The target is an anti-sigma factor antagonist from Saccharothrix.

Target sequence: MSEEPTSAPITVRADTIGDVPVLRIAGELDMQTTEVVRGELLVRLDVAGGPLVLDLTEVTFLSSSGLALLVEAAQHAERRGTAFVIAAAHRAVLRPIQATNLDEELPVYPRLDHALAALGGPTGARTSSPGD

Starting nanobody, numbered sequentially along the chain: DVQLVESGGGLVQPGGSLRLSCAASGDISGILMVGWYRQAPGKQRELVATIFLGGVTRYADSVKGRFTISRDNAKNTVYLQMNSLRPEDTAVYYCNAVDLVRGRGPPHYWGQGTLVTVSS

The two are predicted to dock like this:
Amino acid sequence: MSEEPTSAPITVRADTIGDVPVLRIAGELDMQTTEVVRGELLVRLDVAGGPLVLDLTEVTFLSSSGLALLVEAAQHAERRGTAFVIAAAHRAVLRPIQATNLDEELPVYPRLDHALAALGGPTGARTSSPGD
Amino acid sequence: DVQLVESGGGLVQPGGSLRLSCAASGDISGILMVGWYRQAPGKQRELVATIFLGGVTRYADSVKGRFTISRDNAKNTVYLQMNSLRPEDTAVYYCNAVDLVRGRGPPHYWGQGTLVTVSS
Repeated sequence: MSEEPTSAPITVRADTIGDVPVLRIAGELDMQTTEVVRGELLVRLDVAGGPLVLDLTEVTFLSSSGLALLVEAAQHAERRGTAFVIAAAHRAVLRPIQATNLDEELPVYPRLDHALAALGGPTGARTSSPGD
Repeated sequence: DVQLVESGGGLVQPGGSLRLSCAASGDISGILMVGWYRQAPGKQRELVATIFLGGVTRYADSVKGRFTISRDNAKNTVYLQMNSLRPEDTAVYYCNAVDLVRGRGPPHYWGQGTLVTVSS
């Protein structure tokens, strides 16, 4: 097995917030680090019954390979009916998505709490309030 | 830096087929996405199909099942196979390539367009 330590570190951490699985990524998504993330991400999207949040809020660079992975993941989730959302804050992630017109294809939220809320979003009737 | 030249457009009857080609002057095998857009008279340019690095494809709903995008890296060319053509497919078709460059906005490259007319 090839042992080639990367000089561009990446952190991949699995977490659960409430009942929602969260995959947290920190660092730069380049050609090599994207392959590490790809393995973890696609396996988790295949898990039956569960939503998934991909947390990219600590990602500071997104290569062509990285963005292509996001498209692949969203398409995979859509075919399986899996709820999949992305949290991203850094311009290096948001700008490529917007500039390529993928913002309608990729369910991106600016913070992790917004992404989590989208998965548990409101159901049923709305209630009126005094400020309504 | 990358130049795109479309070819293969023409006049075709409804139900017919055409294959569009997008030949690139530079190596496109590492480019994020290459795709086809179209613009009918008086309408906005719209996405038709995209092929991404790694081979993932996306299609507009109006062309799914009828159009196929593919890439031949050895010939540095992207194809759009258009089957079961309809009058509403009449448009100028443009090839587009988009890449990501560190520290810059994504460069976009466009071809000049090739006209497809679907008419009885």

All structures and binding changes here are computed predictions, not experimental observations.

## Variant 1

The binder's Val56, in CDR2, rests against the target's Glu72. What does V56I do?

Prediction: It comes out behind the starting design, which remains the baseline. No reliable binding pose emerges, and the contacts do not explain why one extra methyl group matters.

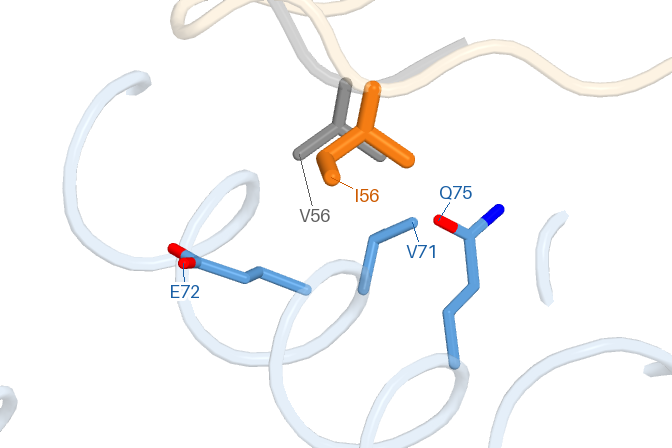
V56I near target Val71, Glu72 and Gln75, with the old side chain gray, the new one orange and target residues blue. Dashes in these pictures mark polar contacts in a single prediction; the text follows the consensus of the predictions, so the two can differ.

## Variant 2

Binder Val56 meets target Glu72, while Gly54 and CDR3's Arg104 have no lasting contacts. How does G54Y/V56I/R104E fare?

Prediction: It is a better predicted binder and becomes the baseline. Tyr54 hydrogen-bonds to target Glu35 and lies against Arg38, Ser65, Ala68, Leu69 and Glu72. Ile56 reaches Val71, Glu72 and Gln75, while Glu104 stays unengaged. The target's Gln75 now hydrogen-bonds to binder Arg58 instead of the Thr57 backbone. Tyrosine covering unused helical surface is a plausible source of the gain, but it is not tested alone.

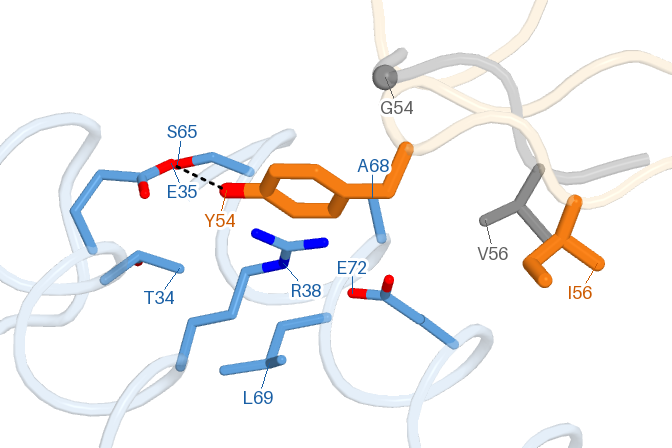
G54Y and V56I with target Glu35, Arg38, Ala68, Leu69 and Glu72.

## Variant 3

Binder Ile56 now touches target Val71, Glu72 and Gln75. What follows from I56D?

Prediction: The mutation is expected to hurt greatly, leaving no dependable pose. Aspartate probably suffers from offering less nonpolar surface and bringing a negative charge near Glu72.

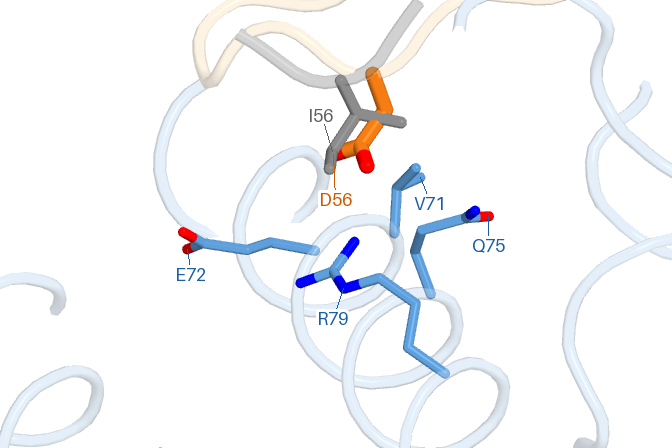
I56D beside target Val71, Glu72, Gln75 and Arg79.

## Variant 4

In the binder's CDR3, Asp99 hydrogen-bonds to target Ser64. Leu100 does so through its backbone and also contacts Ser63, Leu67 and Pro96. What about D99Q/L100V?

Prediction: The pair falls far behind in the prediction, and its placement is uncertain. Longer, neutral glutamine may not reproduce aspartate's hydrogen bond, though this variant cannot separate the mutations.

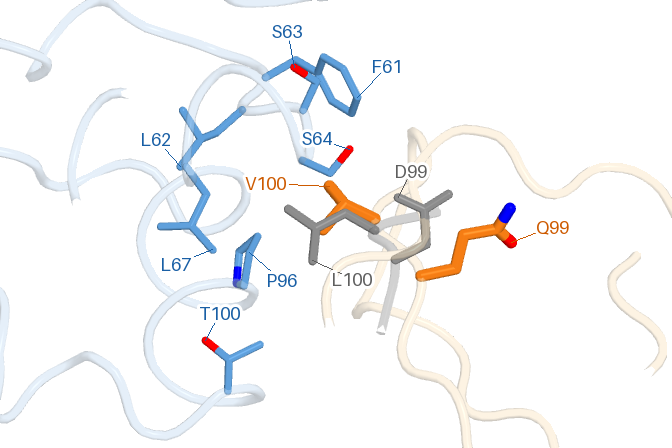
D99Q and L100V around target Ser63, Ser64, Leu67 and Pro96.

## Variant 5

Binder Phe52 contacts target Val71 and Leu102, Tyr54 spans the surface from Glu35 to Glu72, and Ile56 meets Val71, Glu72 and Gln75. How does F52M/Y54S/I56L compare?

Prediction: This is a much poorer predicted binder, with no trustworthy pose. Removing two aromatic rings probably strips CDR2 of much of its contact surface, but no single mutation can be blamed.

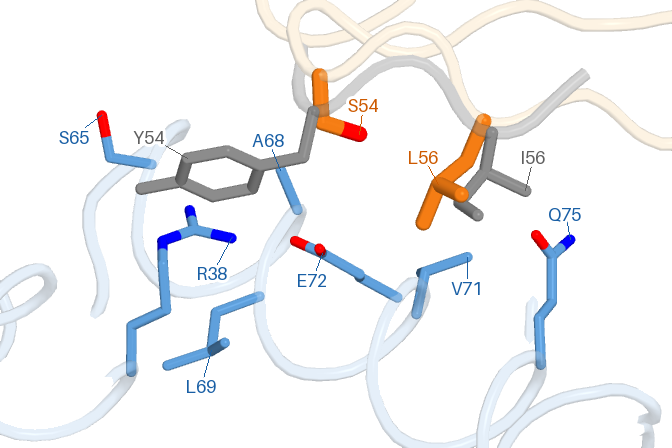
Y54S and I56L near target Arg38, Ala68, Val71, Glu72 and Gln75.

## Variant 6

The binder's Leu32, in CDR1, nestles against target Ser64, Leu67, Ala68 and Thr100. Tyr54 hydrogen-bonds to Glu35, and Pro106 in CDR3 touches Ala99. What does L32F/Y54R/P106D do?

Prediction: It lands far behind the baseline, with no clear docking position. Phenylalanine might crowd leucine's site, arginine would approach target Arg38 as well as the glutamates, and aspartate puts charge by a nonpolar patch. Any of these could contribute.

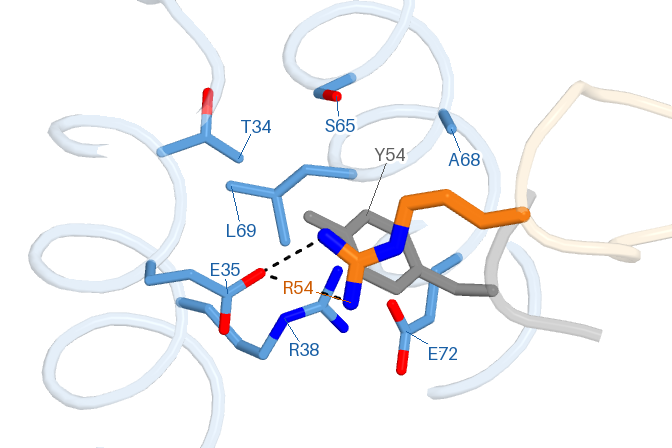
Y54R with target Glu35, Arg38, Leu69 and Glu72.

## Variant 7

Binder Gly30 grazes target Met31 and Ser64, Tyr54 bonds to Glu35, and Pro106 sits against Ala99. What is the effect of G30D/Y54M/P106S?

Prediction: Together they are expected to hurt badly, and the pose is unresolved. Methionine lacks tyrosine's ring and hydroxyl, while replacing glycine and proline could reshape their loops.

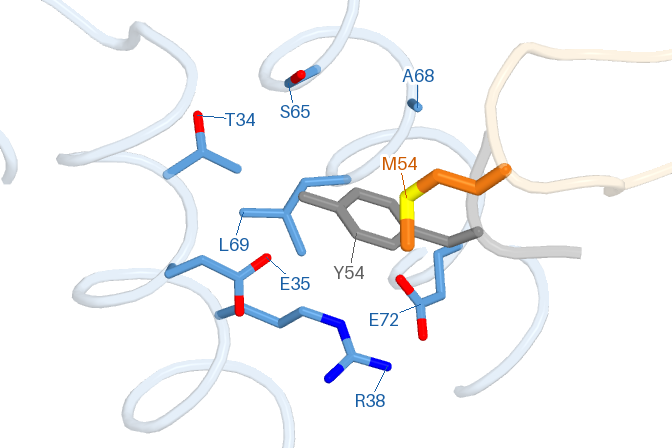
Y54M facing target Glu35, Arg38, Ala68 and Leu69.

## Variant 8

Binder Gly30 brushes target Met31 and Ser64, Phe52 meets Val71 and Leu102, and Tyr54 covers Ala68 and Leu69. Where does G30S/F52L/Y54G come out?

Prediction: It comes out far behind, without a credible pose. The starting design binds with Gly54 in the model, so this reversion alone seems unlikely to explain the missing pose. Ile56 without Tyr54 echoes variant 1, and the other mutations may also matter.

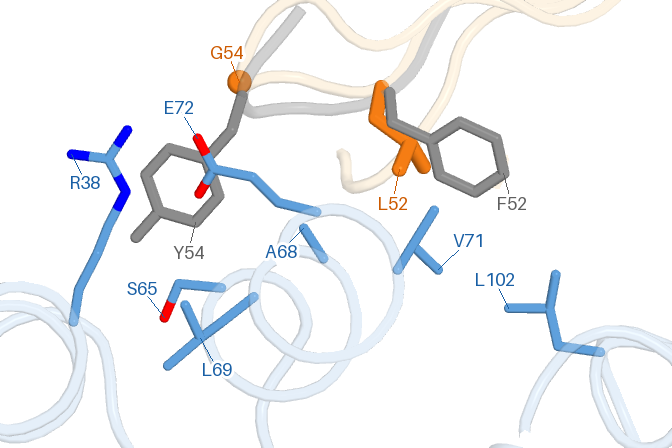
Y54G and F52L, overlaid on the earlier design's pose, near target Ala68, Leu69, Val71 and Leu102.

## Variant 9

Binder Leu32 contacts target Ser64, Leu67, Ala68 and Thr100, and Phe52 contacts Val71 and Leu102. What happens with L32F/F52L?

Prediction: The swap gives a far poorer predicted binder that cannot be placed reliably. The amino acid composition is unchanged, which suggests that shape at one or both sites matters beyond hydrophobicity.

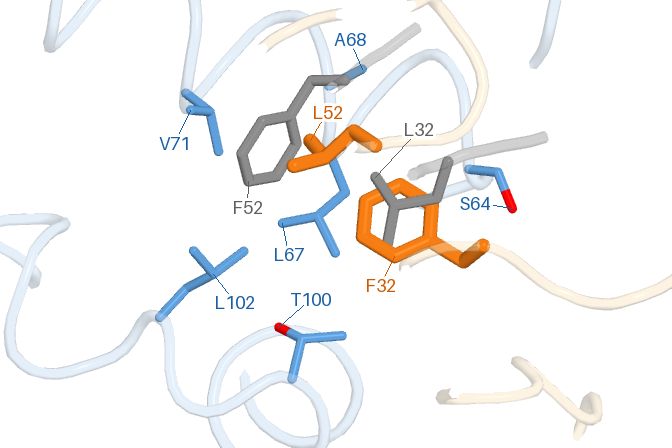
L32F and F52L with target Leu67, Ala68, Val71, Thr100 and Leu102.

## Variant 10

The binder's Arg58, in CDR2, hydrogen-bonds to target Gln75 and forms a salt bridge with Glu105. Pro106 touches Ala99. How does R58L/P106S do?

Prediction: A large drop in predicted binding follows. Leu58 still touches Glu105 but can form neither polar bond, and Ser106 only skims Pro96 and Ala99. Other contacts shift, with binder Tyr54 losing target Leu69. The missing salt bridge is a likely cost, although both mutations may contribute.

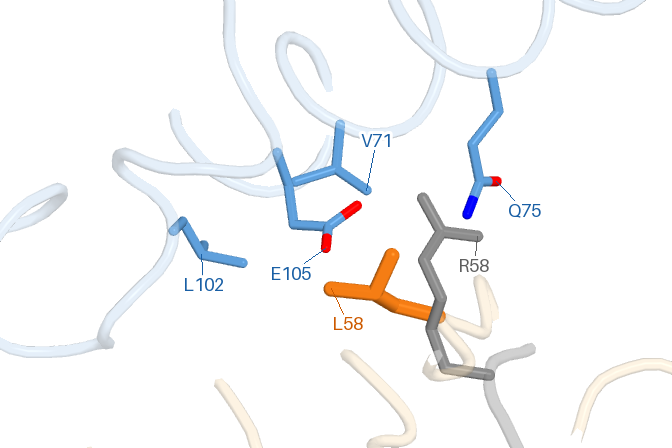
R58L near target Val71, Gln75, Leu102 and Glu105.

## Variant 11

Binder Arg58 pairs with target Glu105, and Leu100 contacts Ser63, Ser64, Leu67 and Pro96. Arg102 in CDR3 forms a salt bridge with Glu28 and leans on Phe61. What does R58K/L100F/R102Q bring?

Prediction: It trails the baseline by a wide margin, with no settled pose. Lysine keeps the charge but not arginine's geometry, phenylalanine adds bulk, and glutamine cannot form a salt bridge. Their separate effects are unknown.

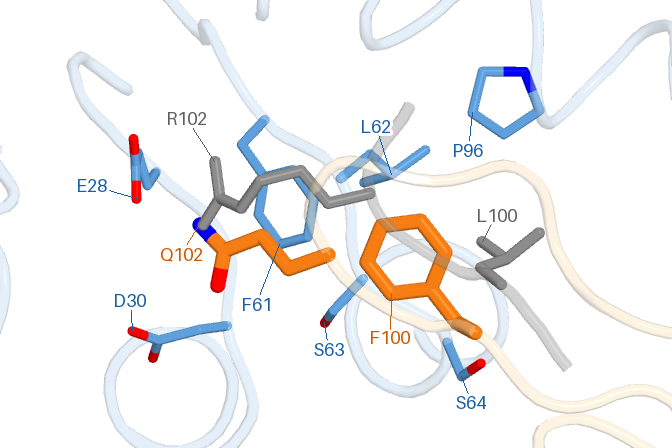
L100F and R102Q, overlaid on the earlier design's pose, near target Glu28, Phe61, Ser64 and Pro96.

## Variant 12

The binder's Ile31, in CDR1, makes only glancing contact with target Ser64. What does I31F change?

Prediction: It comes out ahead and is carried forward in the baseline. Phe31 is just as peripheral, but neighboring Leu32 gains a backbone hydrogen bond to Ser64, while binder Leu53 loses target Ala68. The benefit may be indirect, through the positioning of CDR1.

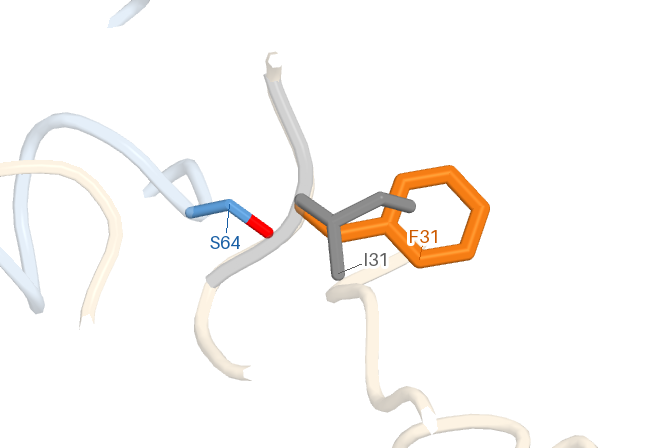
I31F next to target Ser64.

## Variant 13

Binder Phe52 lies against target Val71 and Leu102. How does F52M fare alone?

Prediction: It is expected to hurt severely. Met52 touches Ala68 and Val71 but misses Leu102. Binder Ile56 and Arg58 also lose their hold on target Gln75, and Tyr54 loses Ser65. The rigid ring probably both spans the hydrophobic patch and helps seat CDR2.

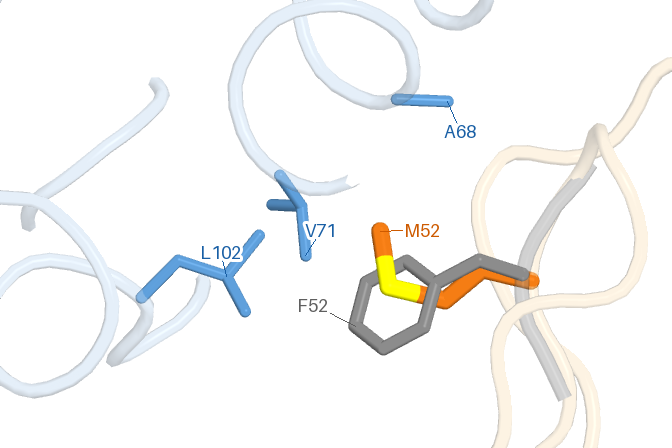
F52M with target Ala68, Val71 and Leu102.

## Variant 14

Binder Leu32 contacts target Leu67, Ala68 and Thr100, and its backbone bonds to Ser64. What is the result of L32Q?

Prediction: This is a much poorer predicted binder, lacking a reliable pose. Glutamine's polar amide is probably costly to bury against this largely nonpolar surface.

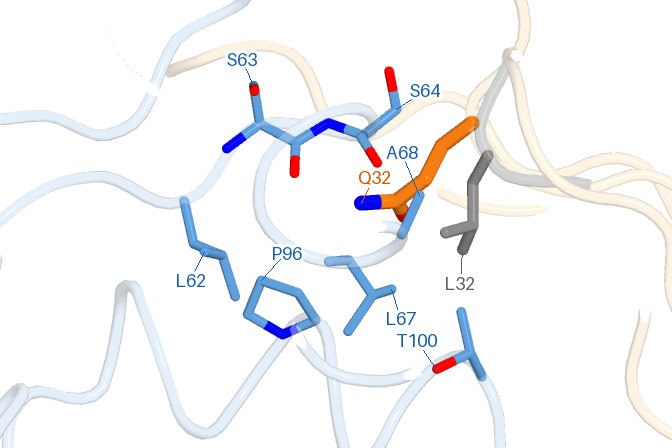
L32Q among target Ser64, Leu67, Ala68 and Thr100.

## Variant 15

Binder Arg58 engages target Gln75 and Glu105. What does R58G do?

Prediction: It drops far behind, and no convincing pose is found. Glycine removes the side chain responsible for both interactions and may loosen the backbone. With variant 10, this suggests those polar bonds matter.

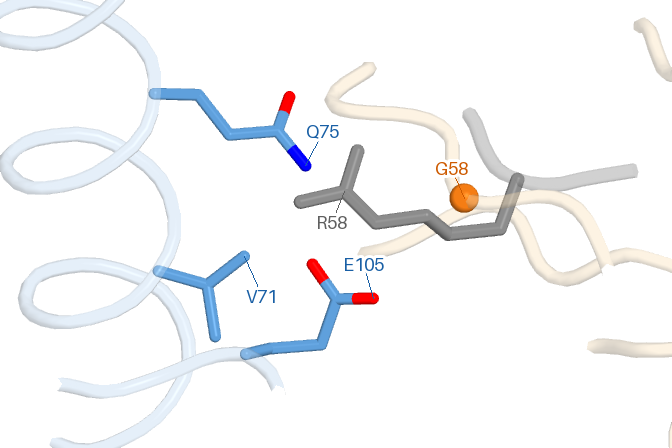
R58G beside target Val71, Gln75 and Glu105.

## Variant 16

Binder Leu100 contacts target Ser63, Ser64, Leu67 and Pro96, whereas Pro107 has no steady partner. How does L100V/P107L compare?

Prediction: The pair is expected to help and becomes the baseline. Val100 gives up Leu67 but keeps the other contacts, including the backbone hydrogen bond to Ser64. Leu107 makes no lasting contact. The contacts do not explain the gain, which might reflect a change in CDR3 shape. Valine's acceptance here casts suspicion on D99Q in variant 4, though the backgrounds differ.

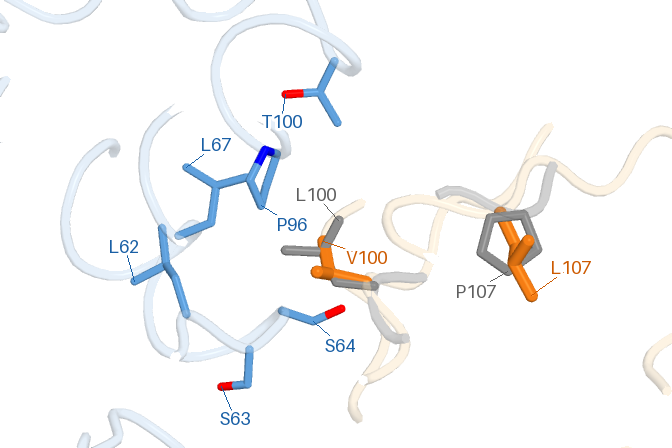
L100V and P107L, with target Ser63, Ser64, Leu67 and Pro96.

## Variant 17

Binder Gly30 lightly touches target Met31 and Ser64, Leu53 meets Ser65, and Pro106 now rests on Pro96, Ala99 and Thr100. What about G30E/L53W/P106G?

Prediction: The combination finishes far behind, with its pose in doubt. Glutamate and tryptophan may crowd the target's helices, and glycine removes proline's ring and rigidity. The cause cannot be narrowed further.

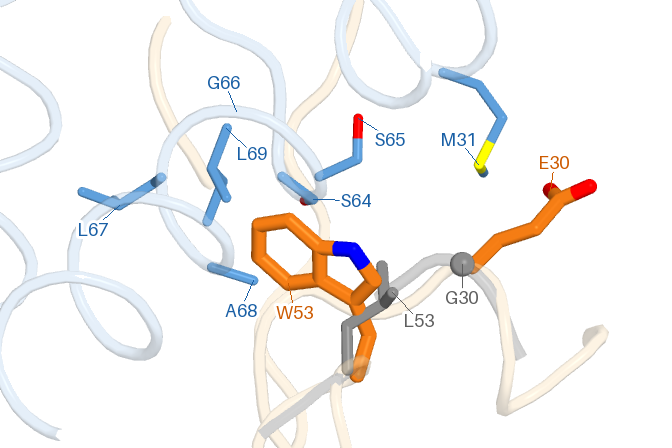
L53W and G30E, overlaid on the earlier design's pose, near target Met31, Ser64 and Ser65.

## Variant 18

Binder Pro106 sits against target Pro96, Ala99 and Thr100. What follows from P106R?

Prediction: Arginine makes a far poorer predicted binder, with no dependable pose. A long, charged side chain probably suits this patch poorly, especially near target Arg95. Since variants with aspartate, serine or glycine here also trail, proline's shape may itself matter.

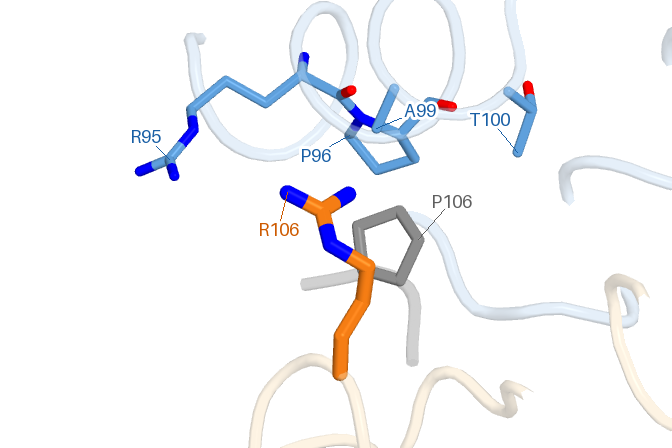
P106R near target Arg95, Pro96, Ala99 and Thr100.

## What the predictions favor

The best design is variant 16, carrying I31F/G54Y/V56I/L100V/R104E/P107L. It is a far better predicted binder than the starting nanobody, and its interface is modelled with confidence.

Final sequence: DVQLVESGGGLVQPGGSLRLSCAASGDISGFLMVGWYRQAPGKQRELVATIFLYGITRYADSVKGRFTISRDNAKNTVYLQMNSLRPEDTAVYYCNAVDVVRGEGPLHYWGQGTLVTVSS

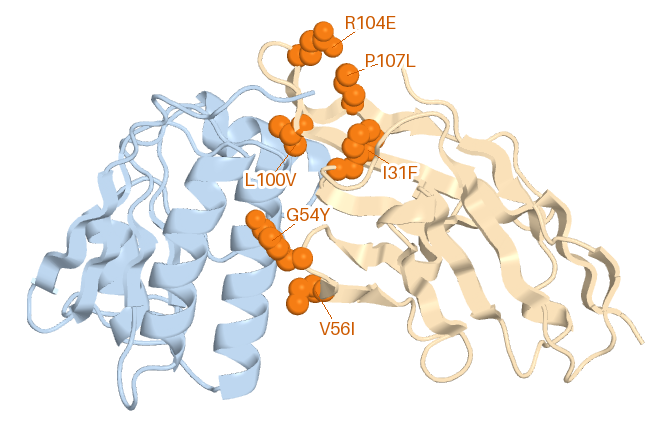
The final complex, with the target pale blue, the binder pale orange and side chains that differ from the start shown as orange spheres.

The predictions favor well-fitted nonpolar side chains on the target's helices: binder Leu32 against Leu67 and Ala68, Phe52 across Val71 and Leu102, Ile56 by Val71, and Pro106 over Pro96 and Ala99. Tyr54 adds a broad ring and a hydrogen bond to Glu35, though its support comes only from combined mutations, and Ile56 helps only as part of that combination. Phenylalanine is favored at binder position 31 despite little direct contact.

Polar contacts complete the modelled interface. Binder Arg58 engages target Gln75 and Glu105, while Asp99 and the backbones of Leu32 and Val100 hydrogen-bond to Ser64. Binder Arg102 pairs with target Glu28, although neither Arg102 nor Asp99 is tested alone.

The clearest things to avoid in the binder are a polar side chain at 32, a negative charge at 56, arginine at 106, and loss of the ring at 52 or the arginine at 58.